# Mutating a minibinder against a Sinorhizobium hemerythrin-like protein

One arginine on a target helix met three side chains of the starting binder: a leucine, an aspartate and a glutamate. The target was a hemerythrin-like domain-containing protein from Sinorhizobium, and the binder was a 76-residue minibinder. All structures and binding effects described here were computed, not measured.

Target sequence: MVGDLLFRRLCDRYPEHSRKLRELARLEASVGGLMEAVLERHRAEAEPTERVEALTHQLFDDLGDADWDAFLVRLRDVVVPFVERFERLHDESPAEDRSALRILRDHERALLRFLNAEIQREDGLRQIEVVLAELTEVRPTGRQG

Starting binder: MKKFSEYSKNPDDYYEFLEEMEKADPDEAYGELINFFYNGPFGPLLEAAKDDKEKEKVIKILDKAEEILKKIFEER

A model of the two together, with the target as the first chain:
């Protein structure tokens, strides 16, 4: 999953923000797990690890010498077109996918709110806490007994 | 049917993918279109776009994909 890998690699570039980047990586990894199940149910082939790594390196390199504030704005520009698209994806989904696609929608909304808060120099982690909590509750039941 | 993962990252090749999705069995096309939206390289493509014309190419591809998804949903 490109987002997970990207945020983990960016911890080295922005070490003073690494805690926030690790939480974003955790969010992306958890959503990726849900989406993997959706794709598997529909027999869609996952992206090869090599392609995920290549896209991540391209995006990382495209940031160049951007500081944290510039990174936030550039990521927001990428996120904005997908907020409404993931909303429609959820609205036009079969019942068996609706829970996972709702979380996909909510995570993109939360990511946009995180970015907007950070651009205003406020702590954006509050904006993703609800979605992260929901992802903990969706875990497979076999270990929760 | 050629899966989304088998197409190049060239956005012009995605019109061929979308044409195949219009003709494919709707249940198979739905899964490939979810994969397209979630795993497609559209963040990198939008970031790399040199002008509004290149950005519009990416947006039009996404719009076409949504149009196909909408038809699949309406036919169920």
């Amino acid at each position: 999953m490109v987002g997970d890998l990207l945020f983990r690699r960016l911890c080295d570039r922005y070490p003073e923000h690494s805690r926030k980047l690790r939480e974003l990586a955790r969010l992306e990894a958890s959503v990726g797990g849900l989406m993997e199940a959706v794709l598997e149910r529909h027999r869609a082939e996952a992206e090869p690890t090599e392609r995920v790594e290549a896209l991540t390196h391209q995006l990382f390199d495209d940031l160049g010498d951007a500081d944290w504030d510039a990174f936030l704005v550039r990521l927001r520009d990428v996120v904005v077109p997908f907020v409404e698209r993931f909303e429609r994806l959820h609205d036009e989904s079969p019942a068996e996918d609706r829970s996972a696609l709702r979380i996909l929608r909510d995570h993109e909304r939360a990511l946009l709110r995180f970015l907007n808060a950070e651009i205003q120099r406020e702590d954006g982690l509050r904006q993703i806490e609800v979605v992260l909590a929901e992802l903990t509750e969706v875990r497979p039941t076999g270990r929760q007994g | 049917m050629k899966k989304f993962s088998e197409y190049s990252k060239n956005p012009d090749d995605y019109y061929e993918f979308l044409e195949e999705m219009e003709k494919a069995d709707p249940d198979e096309a739905y899964g490939e279109l979810i994969n397209f939206f979630y795993n497609g390289p559209f963040g990198p493509l939008l970031e790399a776009a040199k002008d509004d014309k290149e950005k519009e190419k990416v947006i039009k591809i996404l719009d076409k994909a949504e149009e196909i998804l909408k038809k699949i949903f309406e036919e169920r």

Each round mutated the current lead, initially the starting binder, and only a predicted improvement replaced it.

## Round 1: K3M+K9L

In simulations of the complex, K3M+K9L was predicted to bind less favorably than the current lead. Binder Lys3 had hydrogen-bonded to the backbone of target Arg43, whereas Met3 rested against target Glu45. Binder Leu9 kept the lysine's contact with target Leu55 but lost Arg51. Nearby contacts also rearranged, so neither mutation could be singled out.

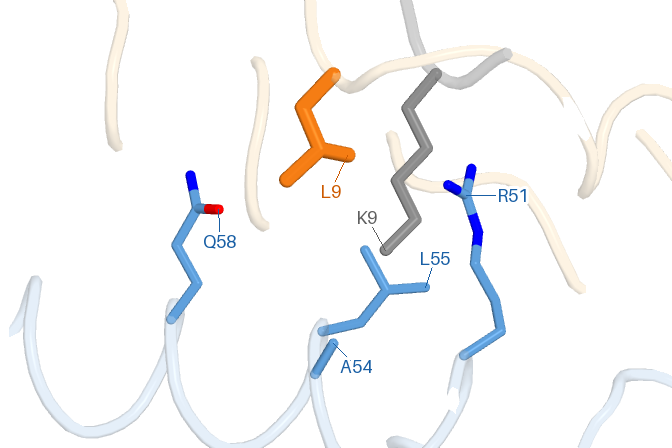
K9L near target Arg51 and Leu55, with the old side chain gray, the new one orange and target residues blue. The close-ups each come from a single predicted structure, whose polar contacts are dashed; the discussion ignores those that don't recur across predictions.

## Round 2: F4V+E47N

The prediction for F4V+E47N was about the same binding as the current lead. Binder Phe4 had only grazed target Glu47, and Val4 made no lasting contact. On the binder's third helix, Asn47 stayed against target Leu59 and replaced the salt bridge to Arg74 with a hydrogen bond.

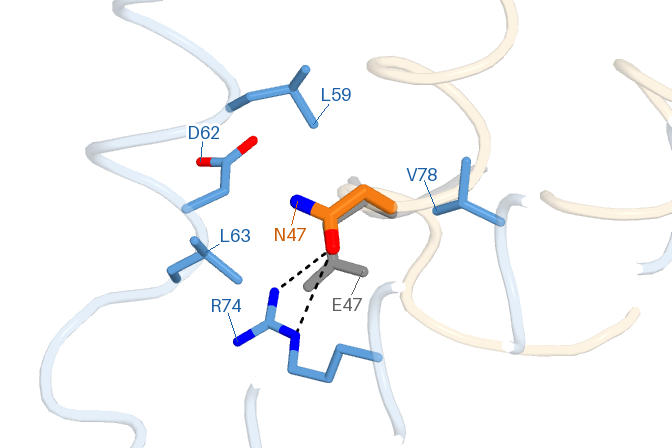
E47N beside target Leu59 and Arg74.

## Round 3: E47Q

Computationally, the binder carrying E47Q bound comparably to the current lead. Binder Gln47 left target Leu59 and Arg74 to lie against Val78, suggesting that the salt bridge to Arg74 was dispensable.

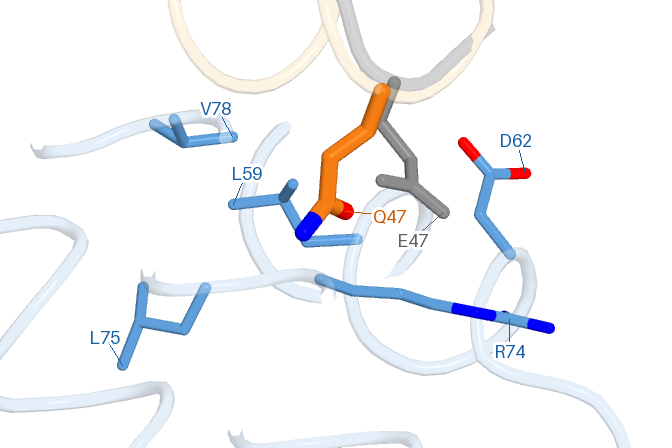
E47Q with target Leu59, Arg74 and Val78.

## Round 4: K3A+I59L

In the modelled complex, K3A+I59L bound as favorably as the current lead. Binder Ala3 gave up the hydrogen bond to target Arg43. Binder Ile59 had just brushed target Arg85, while Leu59 reached Pro81. These changes may have been minor, or may have cancelled.

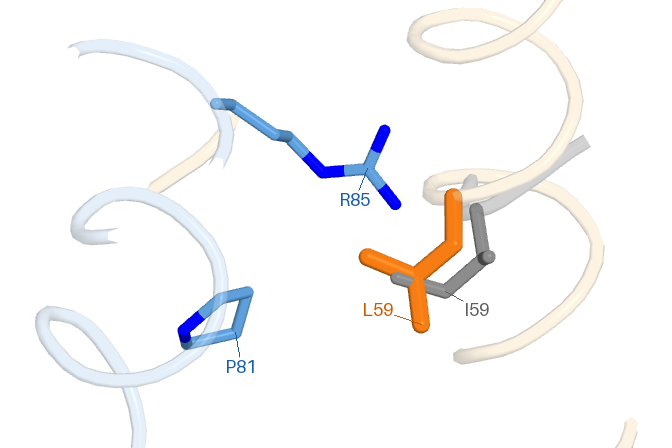
I59L near target Pro81 and Arg85.

## Round 5: F73Y

For F73Y, predicted binding stayed about level with the current lead. Either ring lay against target Glu92, although binder Lys70 lost its contact there. The added hydroxyl found no hydrogen-bond partner on the target.

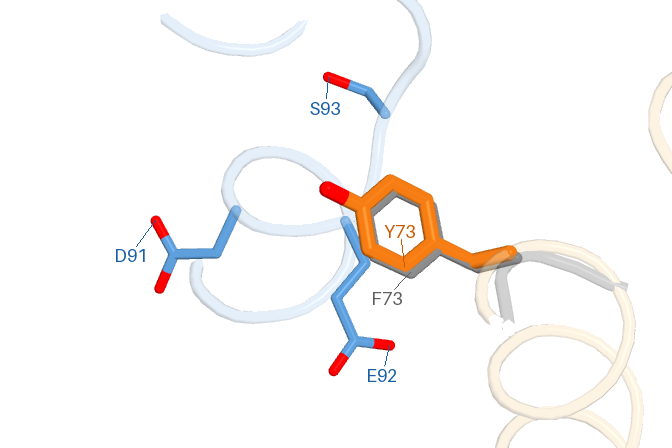
F73Y beside target Asp91, Glu92 and Ser93.

## Round 6: E32G+D63N

By computation, E32G+D63N bound unfavorably compared with the current lead. The salt bridge from binder Asp63 to target Arg85 became a hydrogen bond, and binder Gly32 lost the glutamate's faint contact with the target's Arg43–Glu45 loop. Weaker charge pairing could have been responsible, as could a flexible glycine in the binder's second helix.

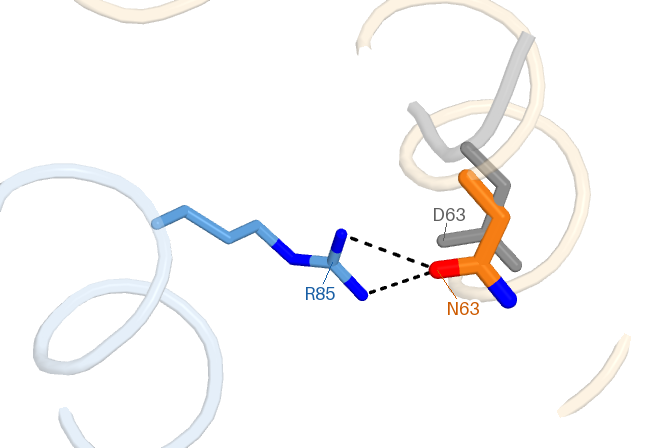
D63N facing target Arg85.

## Round 7: S5A

In simulations, S5A matched the current lead in predicted binding. Binder Ala5 lacked the hydroxyl that had bonded to target Glu45, but its backbone still hydrogen-bonded to target Arg51. The serine's bond apparently added little.

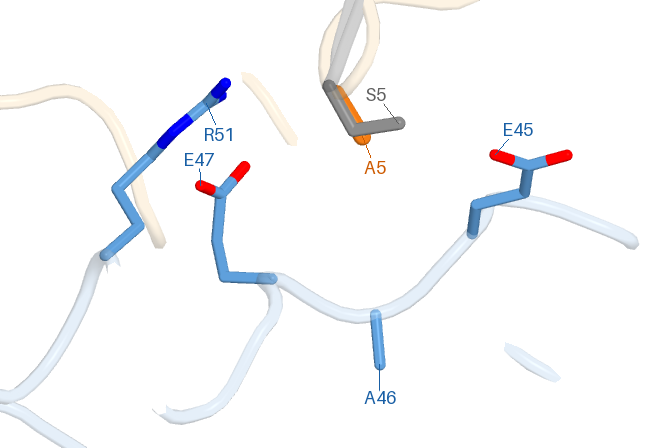
S5A near target Glu45 and Arg51.

## Round 8: N39D+L62M

N39D+L62M was predicted to bind about as well as the current lead. Binder Asn39 had touched target Glu47, whereas Asp39 contacted target Met1 and hydrogen-bonded to the backbone of Val2. Binder Met62 preserved the leucine's packing against target Phe82 and Arg85, as might be expected of a similar hydrophobic side chain.

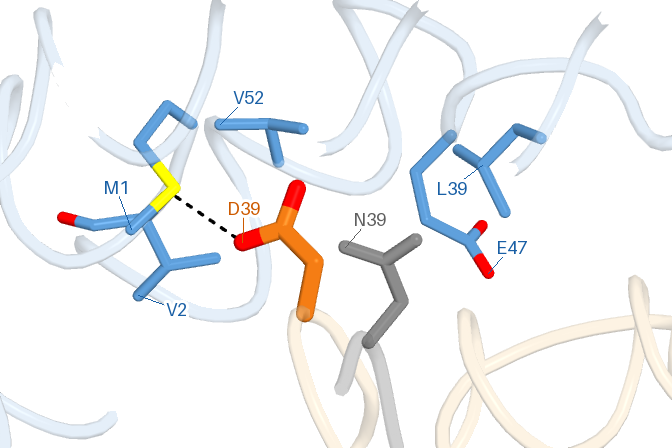
N39D with target Met1, Val2 and Glu47.

## Round 9: G43R

Computationally, the binder carrying G43R bound favorably compared with the current lead, and replaced it. Binder Gly43 had scarcely reached target Val78. The arginine lay along target Val78 and Phe82, hydrogen-bonded to the Val78 backbone and formed a salt bridge with Glu108. The gain probably came from filling empty space with a side chain that covered hydrophobic surface and ended in a polar group.

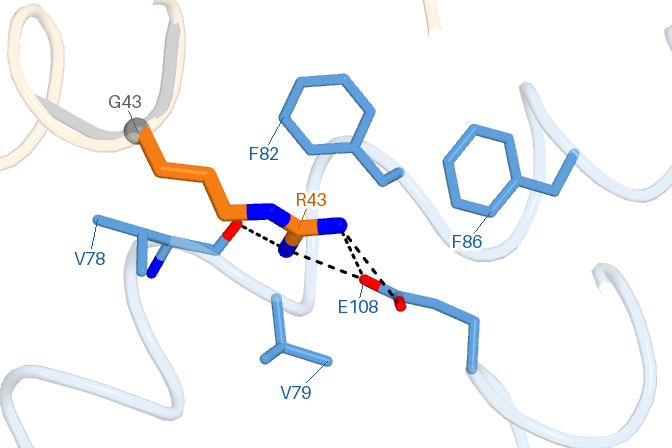
G43R among target Val78, Phe82 and Glu108.

## Round 10: F37M

In simulations of the complex, F37M was predicted to bind more favorably than the current lead and was carried forward with G43R. Binder Phe37 had made only glancing contact with target Phe82, while Met37 settled against target Arg85. Binder Lys70 also regained target Glu92. A flexible methionine may have fitted along the arginine's aliphatic stem where a rigid ring could not.

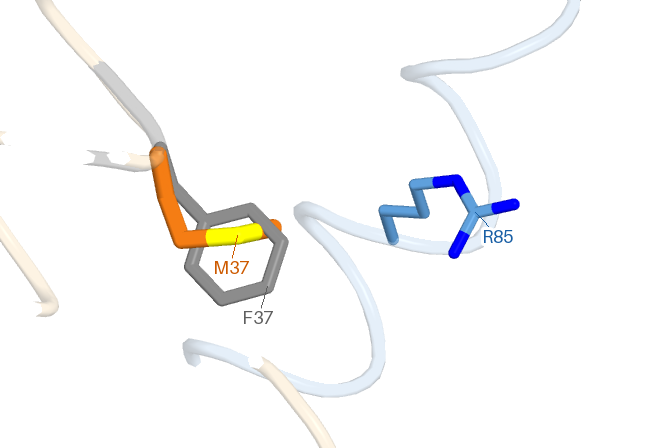
F37M beside target Arg85.

## Round 11: N35F

The prediction for N35F was far worse binding than the current lead. Binder Asn35 had touched target Leu39 and hydrogen-bonded to target Glu47. Phe35 contacted both but could not make that bond, and binder Asn39 and Pro44 lost target Glu47 and Leu55, respectively. The position seemed to need a small polar side chain.

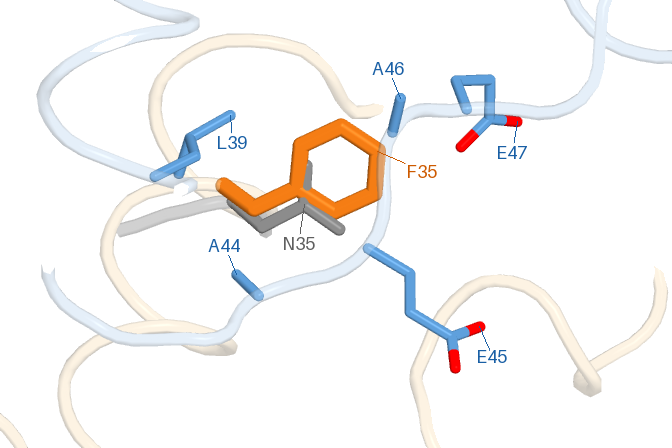
N35F near target Leu39, Glu45 and Glu47.

## Round 12: R43Y

By computation, R43Y bound comparably to the current lead, so the arginine stayed. Binder Tyr43 still covered target Val78 and Phe82, and reached Glu108 through a hydrogen bond instead of a salt bridge. Bulk with a polar tip appeared sufficient, even without the charge or the bond to the Val78 backbone.

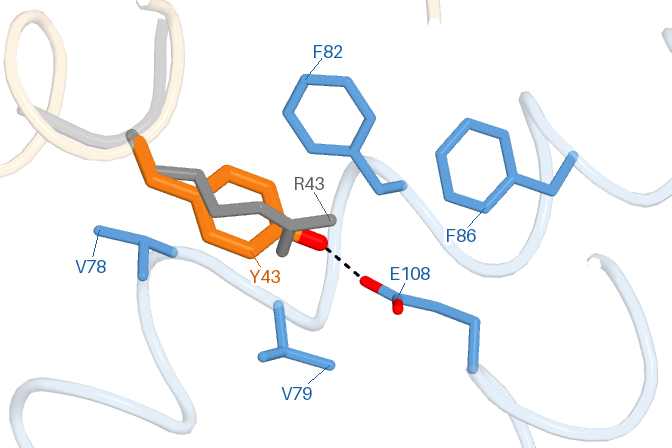
R43Y among target Val78, Phe82 and Glu108.

## Round 13: K9R+F73Y

In the modelled complex, K9R+F73Y bound as favorably as the current lead. Binder Lys9 had no stable contact by then. Arg9 formed a salt bridge with target Glu47 but also lay against the positive Arg51, so attraction and repulsion may have balanced. Binder Tyr73 kept target Glu92 and lost Ser93.

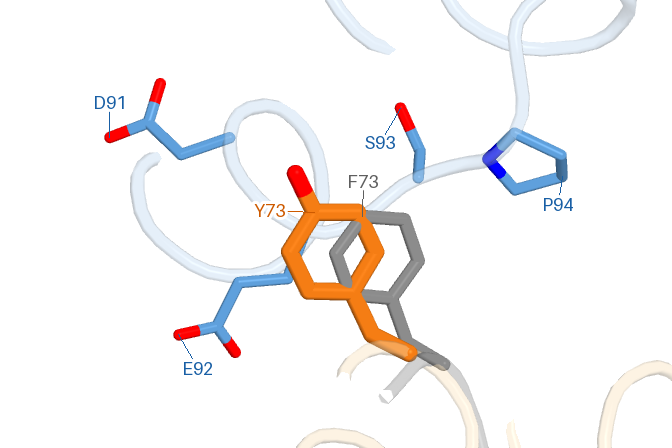
F73Y with target Glu92, Ser93 and Pro94.

## Round 14: Y30R+L62F

Y30R+L62F was predicted to bind worse than the current lead. Binder Tyr30 had rested on target His42 and Pro94 and hydrogen-bonded to Asp97. Arg30 kept His42 and formed salt bridges with target Glu96 and Asp97, but lost Pro94. Binder Phe62 stayed on target Phe82 and traded packing against Arg85 for a backbone hydrogen bond. Binder Ile34 also came away from target Leu39 and Leu89. Lost packing, from either mutation, may have outweighed the new charge pairs.

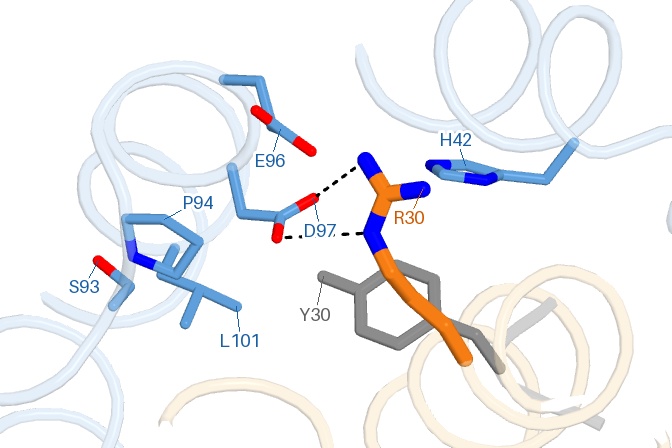
Y30R near target His42, Pro94, Glu96 and Asp97.

## Round 15: S5Q+E47L

Computationally, the binder carrying S5Q+E47L bound comparably to the current lead. Binder Gln5 remained against target Arg51 and added a hydrogen bond to target Glu47. Binder Leu47 gave up the salt bridge but touched target Leu59, Asp62, Leu63, Arg74 and Val78. The broader contact brought no evident benefit.

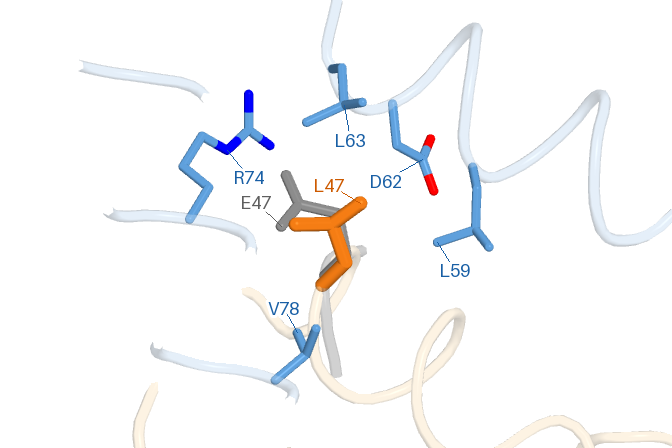
E47L among target Leu59, Leu63, Arg74 and Val78.

## Round 16: N39R+K64I

In simulations, N39R+K64I was predicted to bind more favorably than the current lead, and both mutations were kept. Binder Asn39 had simply leaned on target Glu47. Arg39 added a salt bridge to it, packing against target Leu39 and a hydrogen bond to the backbone of target Glu45. Neither lysine nor isoleucine at binder position 64 held a target contact. An arginine suited to this acidic loop was the likelier cause, but it was never tested alone.

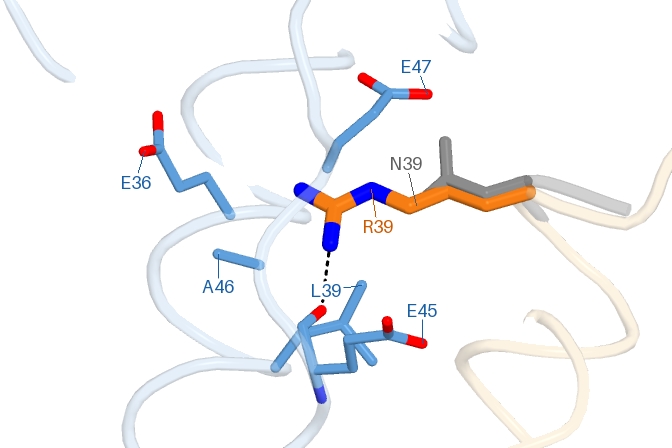
N39R beside target Leu39, Glu45 and Glu47.

## Round 17: Y30D

For Y30D, the prediction was worse binding than the current lead. Binder Asp30 lost the ring's contacts with target His42 and Pro94 and put a negative charge beside Asp97. The binder shifted, its Ile34 leaving target Leu39 and meeting Asp97, Ala100 and Leu101. Repulsion probably contributed, though this round and Y30R+L62F together suggested that the ring itself mattered.

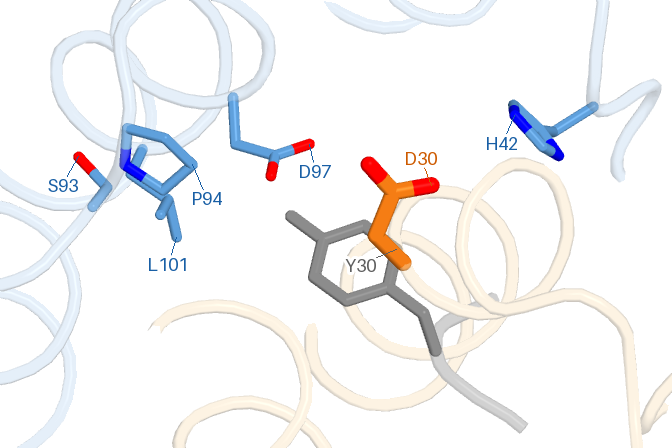
Y30D near target His42, Pro94 and Asp97.

## The final design: F37M+N39R+G43R+K64I

The best design came from round 16. It was predicted to bind far better than the starting binder, with a confidently modelled interface.

Final binder: MKKFSEYSKNPDDYYEFLEEMEKADPDEAYGELINFMYRGPFRPLLEAAKDDKEKEKVIKILDIAEEILKKIFEER

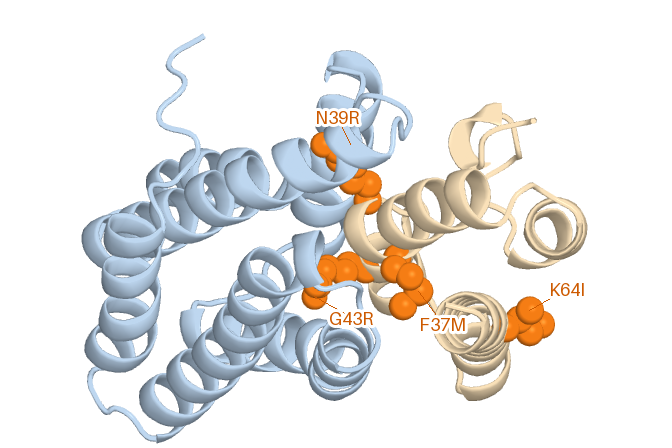
The final complex, with the target pale blue, the binder pale orange and the side chains from F37M+N39R+G43R+K64I as orange spheres.

## What this target wants from a binder

The predictions favored a large, polar-tipped side chain at binder position 43, either arginine or tyrosine, spanning target Val78, Phe82 and Glu108. On the binder's second helix, they favored Met37 against target Arg85, the small polar Asn35 at the target's acidic loop, and Tyr30 between target His42, Pro94 and Asp97. Binder Arg39, paired with target Glu47, was favored in combination with Ile64.

In the final model, binder Ile34 covered target Leu39 and Leu89, binder Phe42 and Leu62 met target Phe82, and binder Asp63 and Glu66 paired with target Arg85, though none of these was mutated alone. Binder positions 5, 47 and 73 tolerated substitution without predicted gain.

The predictions argued most strongly against a bulky aromatic at binder position 35, and plainly against an acid at 30. The paired mutations K3M+K9L, E32G+D63N and Y30R+L62F gave less specific warnings against making the binder's loop lysines hydrophobic, removing its acids at 32 and 63, and trading its packing for extra salt bridges.